# Reshaping a minibinder for a DUF309 protein

Our target is a DUF309 domain-containing protein from a Planctomycetota bacterium.

Target sequence: MKPAAFSAPPTWWNDVRTGAACYDAGHYWDAHEHWERAWKAHLDLHRHYLKGMIQLTAVCHHLARGKPRAARALLDRGPLHLTDNHPLSWPFDTAHLLAVAAVLARSIDRGGHPRPPKLGLVRMMEAWALDHLMATGAAAPCDHTSATATGKPSPP

Starting minibinder: MSREERIRAHSVVARFYQNEADKVARGEELSGQTMLIISILLAALGRINPKGQRALERFLRAKSAEQLEEILREASKVTREELAKAKRE

Every structure and binding effect here is a model prediction, and experiments might tell a different story.

## 1. Positions 36 and 40

We begin on the binder's second helix with L36→R and I40→R, which are predicted to leave it a far poorer binder than the starting design. Originally, L36 lies against the target's W13 and W128, while I40 reaches target R17, M125, E126, W128 and A129. With the arginines, no reliable bound arrangement emerges. Long, charged side chains probably fit badly into this largely nonpolar patch, so the start remains our parent sequence.

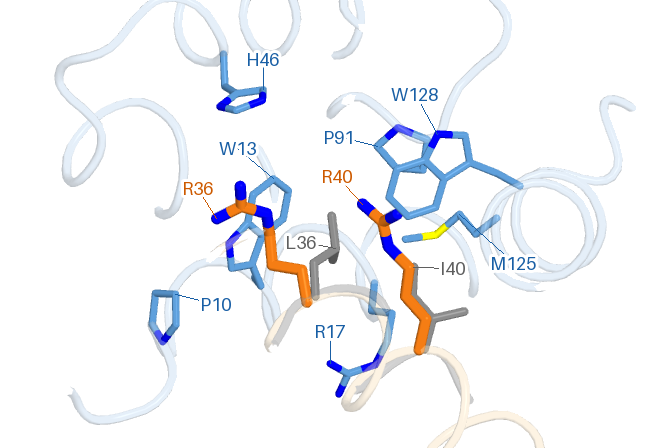
I40→R and L36→R laid onto the earlier pose, with old side chains gray, new ones orange, and target residues including W13, R17 and W128 blue. Dashes in these pictures mark polar contacts in a single prediction; the description keeps to bonds found in a majority of the models.

## 2. Positions 36, 39, 43 and 59

Predicted binding after L36→I, S39→A, A43→K and F59→Y: sharply reduced. On helix 2, I36 loses the target's W128, A39 gives up a hydrogen bond to target R17, and K43 brings a positive charge close to that same arginine. On helix 3, Y59 still meets target P9. Trading a hydrogen bond for repulsion is a plausible cost, though we cannot separate the replacements.

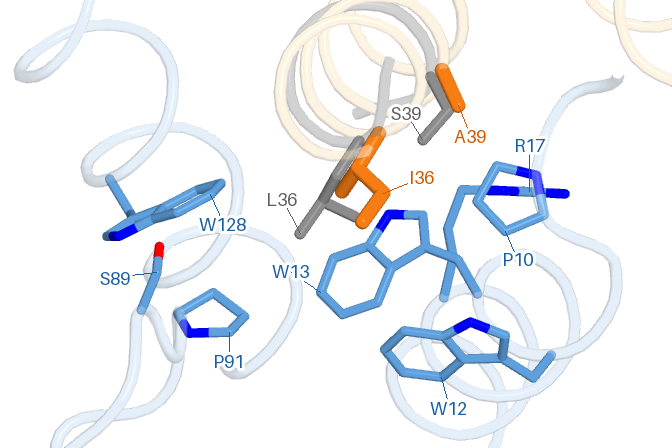
L36→I and S39→A beside target W13, R17 and W128.

## 3. Positions 8, 36, 41 and 47

The variant with R8→Q, L36→G, L41→H and R47→I looks, in prediction, like a much worse binder than the parent sequence. It cannot be placed on the target with confidence. In the parent, helix 1's R8 touches target M134, the helix 2 leucines cover target W13, W128, A129 and L133, and R47 forms a salt bridge with target E126. We may be stripping away nonpolar packing and charge pairing at once.

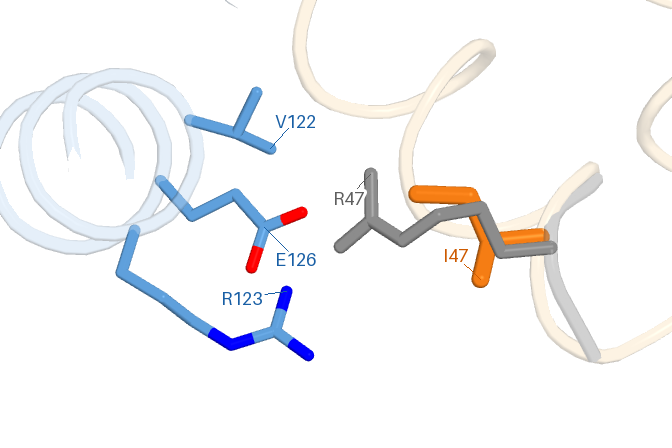
R47→I laid onto the earlier pose, near target V122, R123 and E126.

## 4. Positions 16 and 44

Against the parent sequence, F16→G and A44→L are predicted to give a poorer binder. Glycine removes the helix 1 ring that rests on target L133, and the binder's A9 loses target L130. On helix 2, leucine meets target E126 just as alanine does. Lost packing, or glycine's tendency to loosen a helix, may outweigh the contacts gained elsewhere.

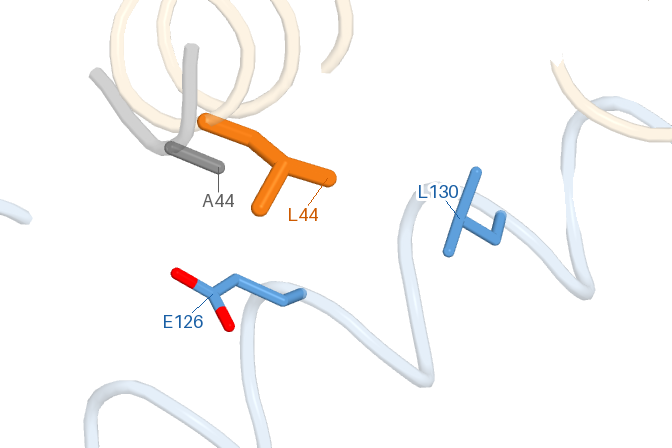
A44→L beside target E126 and L130.

## 5. Positions 63 and 64

What happens after K63→I and S64→F? Computed binding falls steeply. Both positions sit in the binder's loop between helices 3 and 4, where they only graze target F6, yet the variant has no dependable docking arrangement. Such faint contacts do not explain so large an effect.

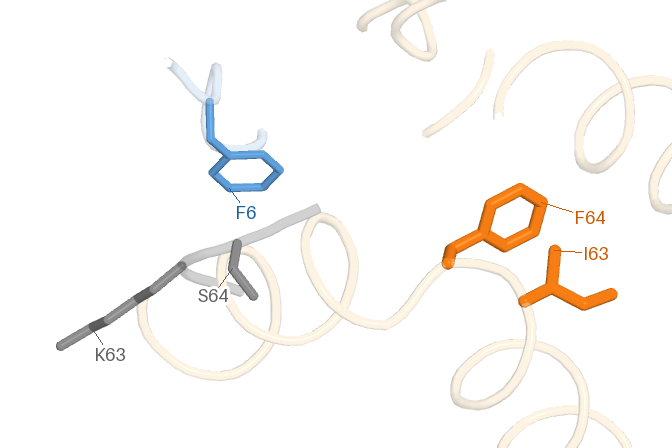
K63→I and S64→F laid onto the earlier pose, near target F6.

## 6. Positions 40 and 56

With I40→T and L56→F, the modelled variant looks like a better binder than the parent sequence. The smaller threonine keeps target M125 and E126, while helix 3's new phenylalanine lies against target R17, as the leucine does in the parent. The binder shifts, bringing its M35 onto target W13 and its L36 onto target V16 and M125, at the expense of some helix 3 contacts.

Perhaps less bulk lets helix 2 settle differently, or an aromatic face suits arginine's flat charged group. We carry both replacements forward in a new parent sequence.

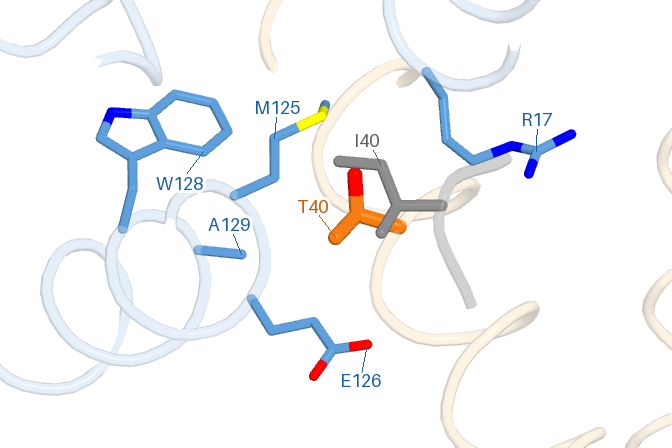
I40→T among target R17, M125, E126, W128 and A129.

## 7. Positions 33, 36, 68 and 87

Q33→L, L36→Y, L68→F and K87→R are predicted to leave us with a far poorer binder than this parent. On helix 2, L33 keeps target W128 but loses S89, and Y36 loses target V16. On helix 4, F68 gains target F6, while R87 makes no lasting contact. Tyrosine may be too bulky or polar beside the target's tryptophans, but this round does not isolate it.

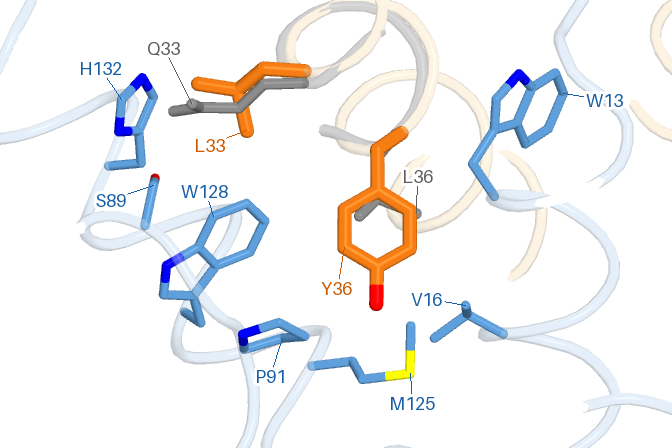
L36→Y and Q33→L near target W13, V16, S89 and W128.

## 8. Positions 39, 60, 65 and 87

Predicted binding after S39→N, L60→G, A65→P and K87→R: improved. On helix 2, N39 stays against target W13 and adds hydrogen bonds to target N14 and R17. Its amide reaches farther than serine's hydroxyl and can both donate and accept, which may suit these polar partners. At the start of helix 4, P65 gains target F6. Neither G60 nor R87 holds a steady contact.

The binder shifts again, bringing its M35 and L36 onto target P10 and its E29 onto target A5. All four replacements enter the parent sequence.

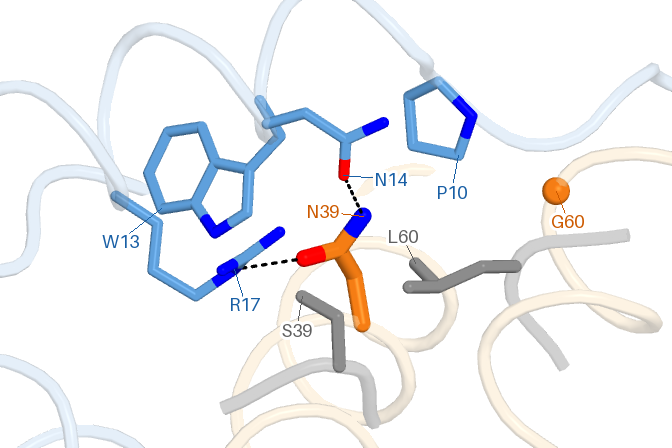
S39→N and L60→G near target P10, W13, N14 and R17.

## 9. Positions 41, 43, 59 and 65

The L41→A, A43→L, F59→M and P65→T variant looks like a far worse binder in prediction. On helix 2, A41 loses target A129 and only brushes L133, while helix 3's M59 lets go of target P9. The binder's L43 and T65 keep their partners, target R17 and F6. Thinner nonpolar packing at positions 41 and 59 is a reasonable suspect.

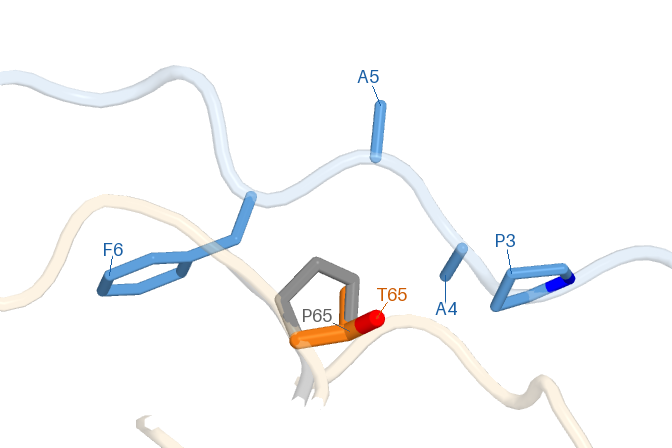
P65→T near target P3, A4, A5 and F6, with the old binder laid onto the new pose.

## 10. Positions 13, 16, 63 and 64

Against the parent sequence, V13→L, F16→A, K63→R and S64→D are predicted to leave binding about unchanged. On helix 1, L13 moves from target L133 to L130, and even the small A16 still reaches L133. The binder's loop residues continue to skim target F6. So the ring at position 16 seems dispensable, at least in this combination. We keep the parent.

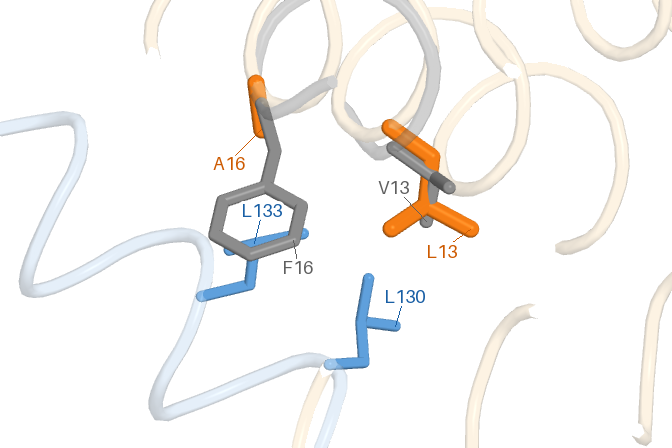
V13→L and F16→A beside target L130 and L133, with the old binder laid onto the new pose.

## 11. Positions 12, 33, 56 and 62

Expected binding after V12→L, Q33→G, F56→K and A62→Y: reduced. The binder shifts, and helix 1's L12 keeps target M134 but loses L133. Position 33 remains marginal, while the loop's Y62 gains packing against target F6 and P9. Notice that K56 puts a positive charge beside target R17, where the parent offers a ring. That repulsion may contribute.

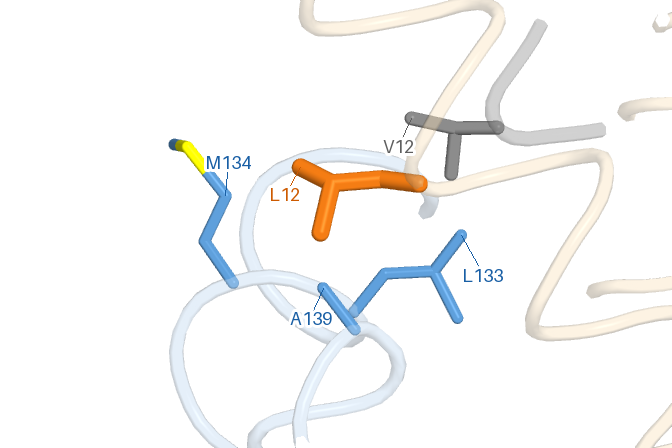
V12→L beside target L133, M134 and A139.

## 12. Positions 36 and 56

With L36→V and F56→W, the computed variant looks like a worse binder than the parent sequence. V36 keeps target P10 and W13 but loses W12 and the backbone hydrogen bond to W13. W56 still lies against target R17, yet the binder's N39 no longer hydrogen-bonds to that arginine. Both replacements are chemically conservative, which suggests that exact shape matters here.

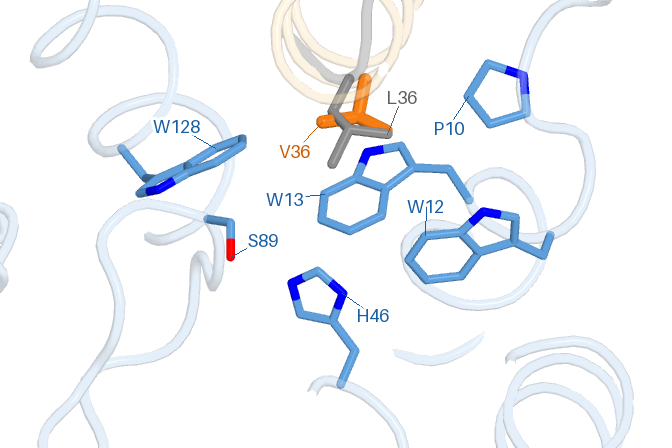
L36→V near target P10, W12, W13 and W128.

## 13. Positions 22, 39, 40 and 65

D22→N, N39→D, T40→I and P65→A are predicted to make a poorer binder than the parent. D39 gains a salt bridge with target R17 but loses the hydrogen bond to N14. I40 packs broadly, yet lacks threonine's hydrogen bond to target W13. A65 only grazes target F6, and helix 1's position 22 has no steady contact either way. An attractive new charge pair apparently cannot offset the other changes.

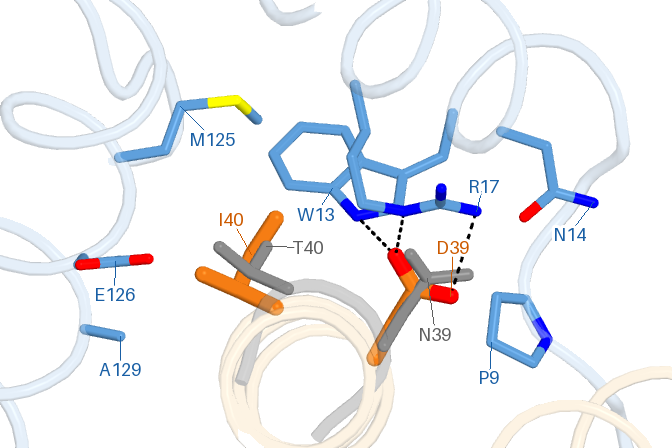
T40→I and N39→D among target W13, N14, R17 and M125.

## 14. Positions 39, 40, 63 and 65

And after N39→S, T40→I, K63→T and P65→A? Modelled binding is reduced. Three of these restore starting residues, and the binder shifts. S39 hydrogen-bonds to target R17 but not N14, I40 lacks the bond to target W13, and A65 leaves target F6, which T63 merely skims. These losses echo the previous round, supporting N39, T40 and P65 as a group.

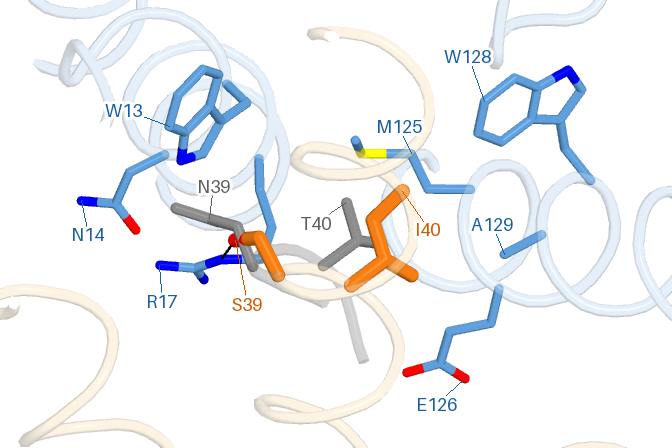
T40→I and N39→S among target W13, N14, R17 and W128.

## 15. Positions 29 and 40

The E29→P and T40→F variant looks, in prediction, like a far worse binder. In the loop before helix 2, P29 loses target A5. F40 reaches target W128 but gives up the hydrogen bond to W13, while the binder's M35 and L36 come away from target P10. A large ring may disturb its neighbours' fit, although the proline could also matter.

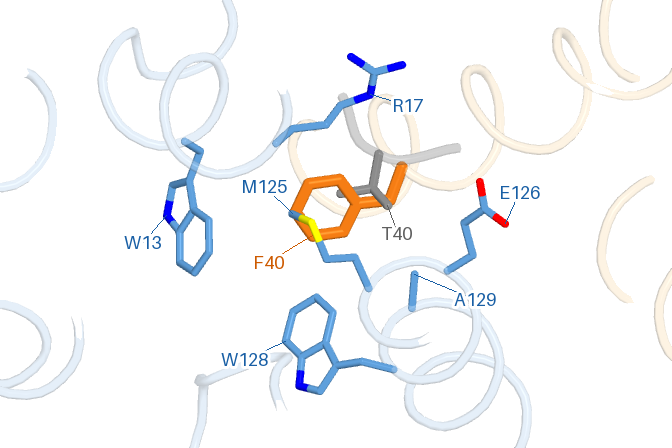
T40→F among target W13, M125, W128 and A129.

## 16. Positions 40, 41, 56 and 62

Against the parent sequence, T40→N, L41→Q, F56→L and A62→K are predicted to leave a much poorer binder. There is no trustworthy complex to inspect, so we reason from the parent. Its L41 covers the target's nonpolar A129 and L133, an unlikely home for glutamine. The other replacements may disturb T40's bond to target W13 and F56's contact with target R17, while the loop's A62 is peripheral.

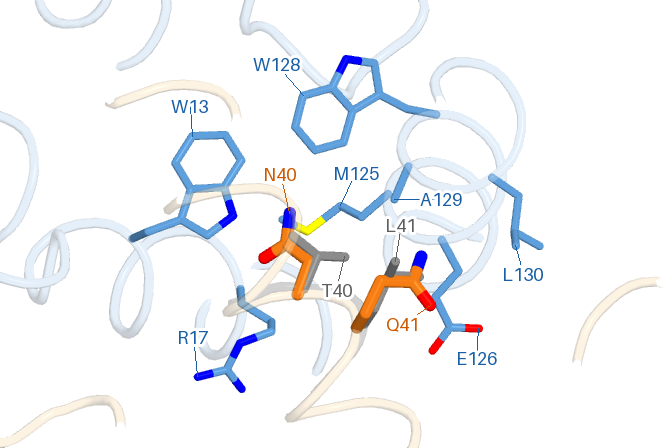
T40→N and L41→Q laid onto the earlier pose, near target W13, M125 and A129.

## 17. Positions 12 and 68

Predicted binding after V12→I and L68→S: essentially unchanged. On helix 1, isoleucine covers target L133 and M134 just as valine does. On helix 4, serine retains only a glancing contact with target F6, perhaps tolerable because the binder's P65 also meets that ring. The parent sequence stays.

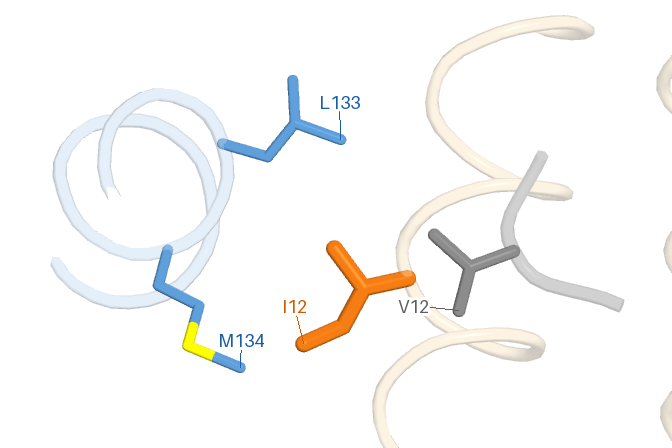
V12→I beside target L133 and M134.

## What this target wants

Our best design comes from round 8 and is predicted to bind far better than the start, with a confidently modelled interface. It carries S39→N, I40→T, L56→F, L60→G, A65→P and K87→R.

Final sequence: MSREERIRAHSVVARFYQNEADKVARGEELSGQTMLIINTLLAALGRINPKGQRAFERFGRAKSPEQLEEILREASKVTREELAKARRE

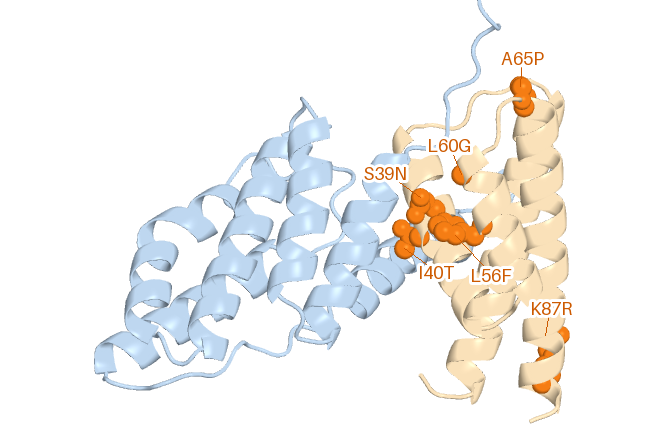
The final complex, with the target pale blue, the binder pale orange and side chains that differ from the start as orange spheres.

Because replacements always come in groups, each preference is an inference. The predictions favor an interface carried by binder helix 2, with leucine at 36 against target P10, W12 and W13, and nonpolar I37 and L41 along the target's W128 to L133 stretch. Among these, they favor compact hydrogen-bonding residues: asparagine at 39 for target N14 and R17, and threonine at 40 for target W13. The binder's R47 pairs with target E126.

Around that centre, they favor phenylalanine at 56 against target R17, M35 and F59 against target P9, and proline at 65 against target F6. Helix 1 offers a more forgiving nonpolar face to target L130, L133 and M134.

They disfavor positive charge near target R17, bulky side chains at binder position 40, and giving up the leucines at 36 and 41.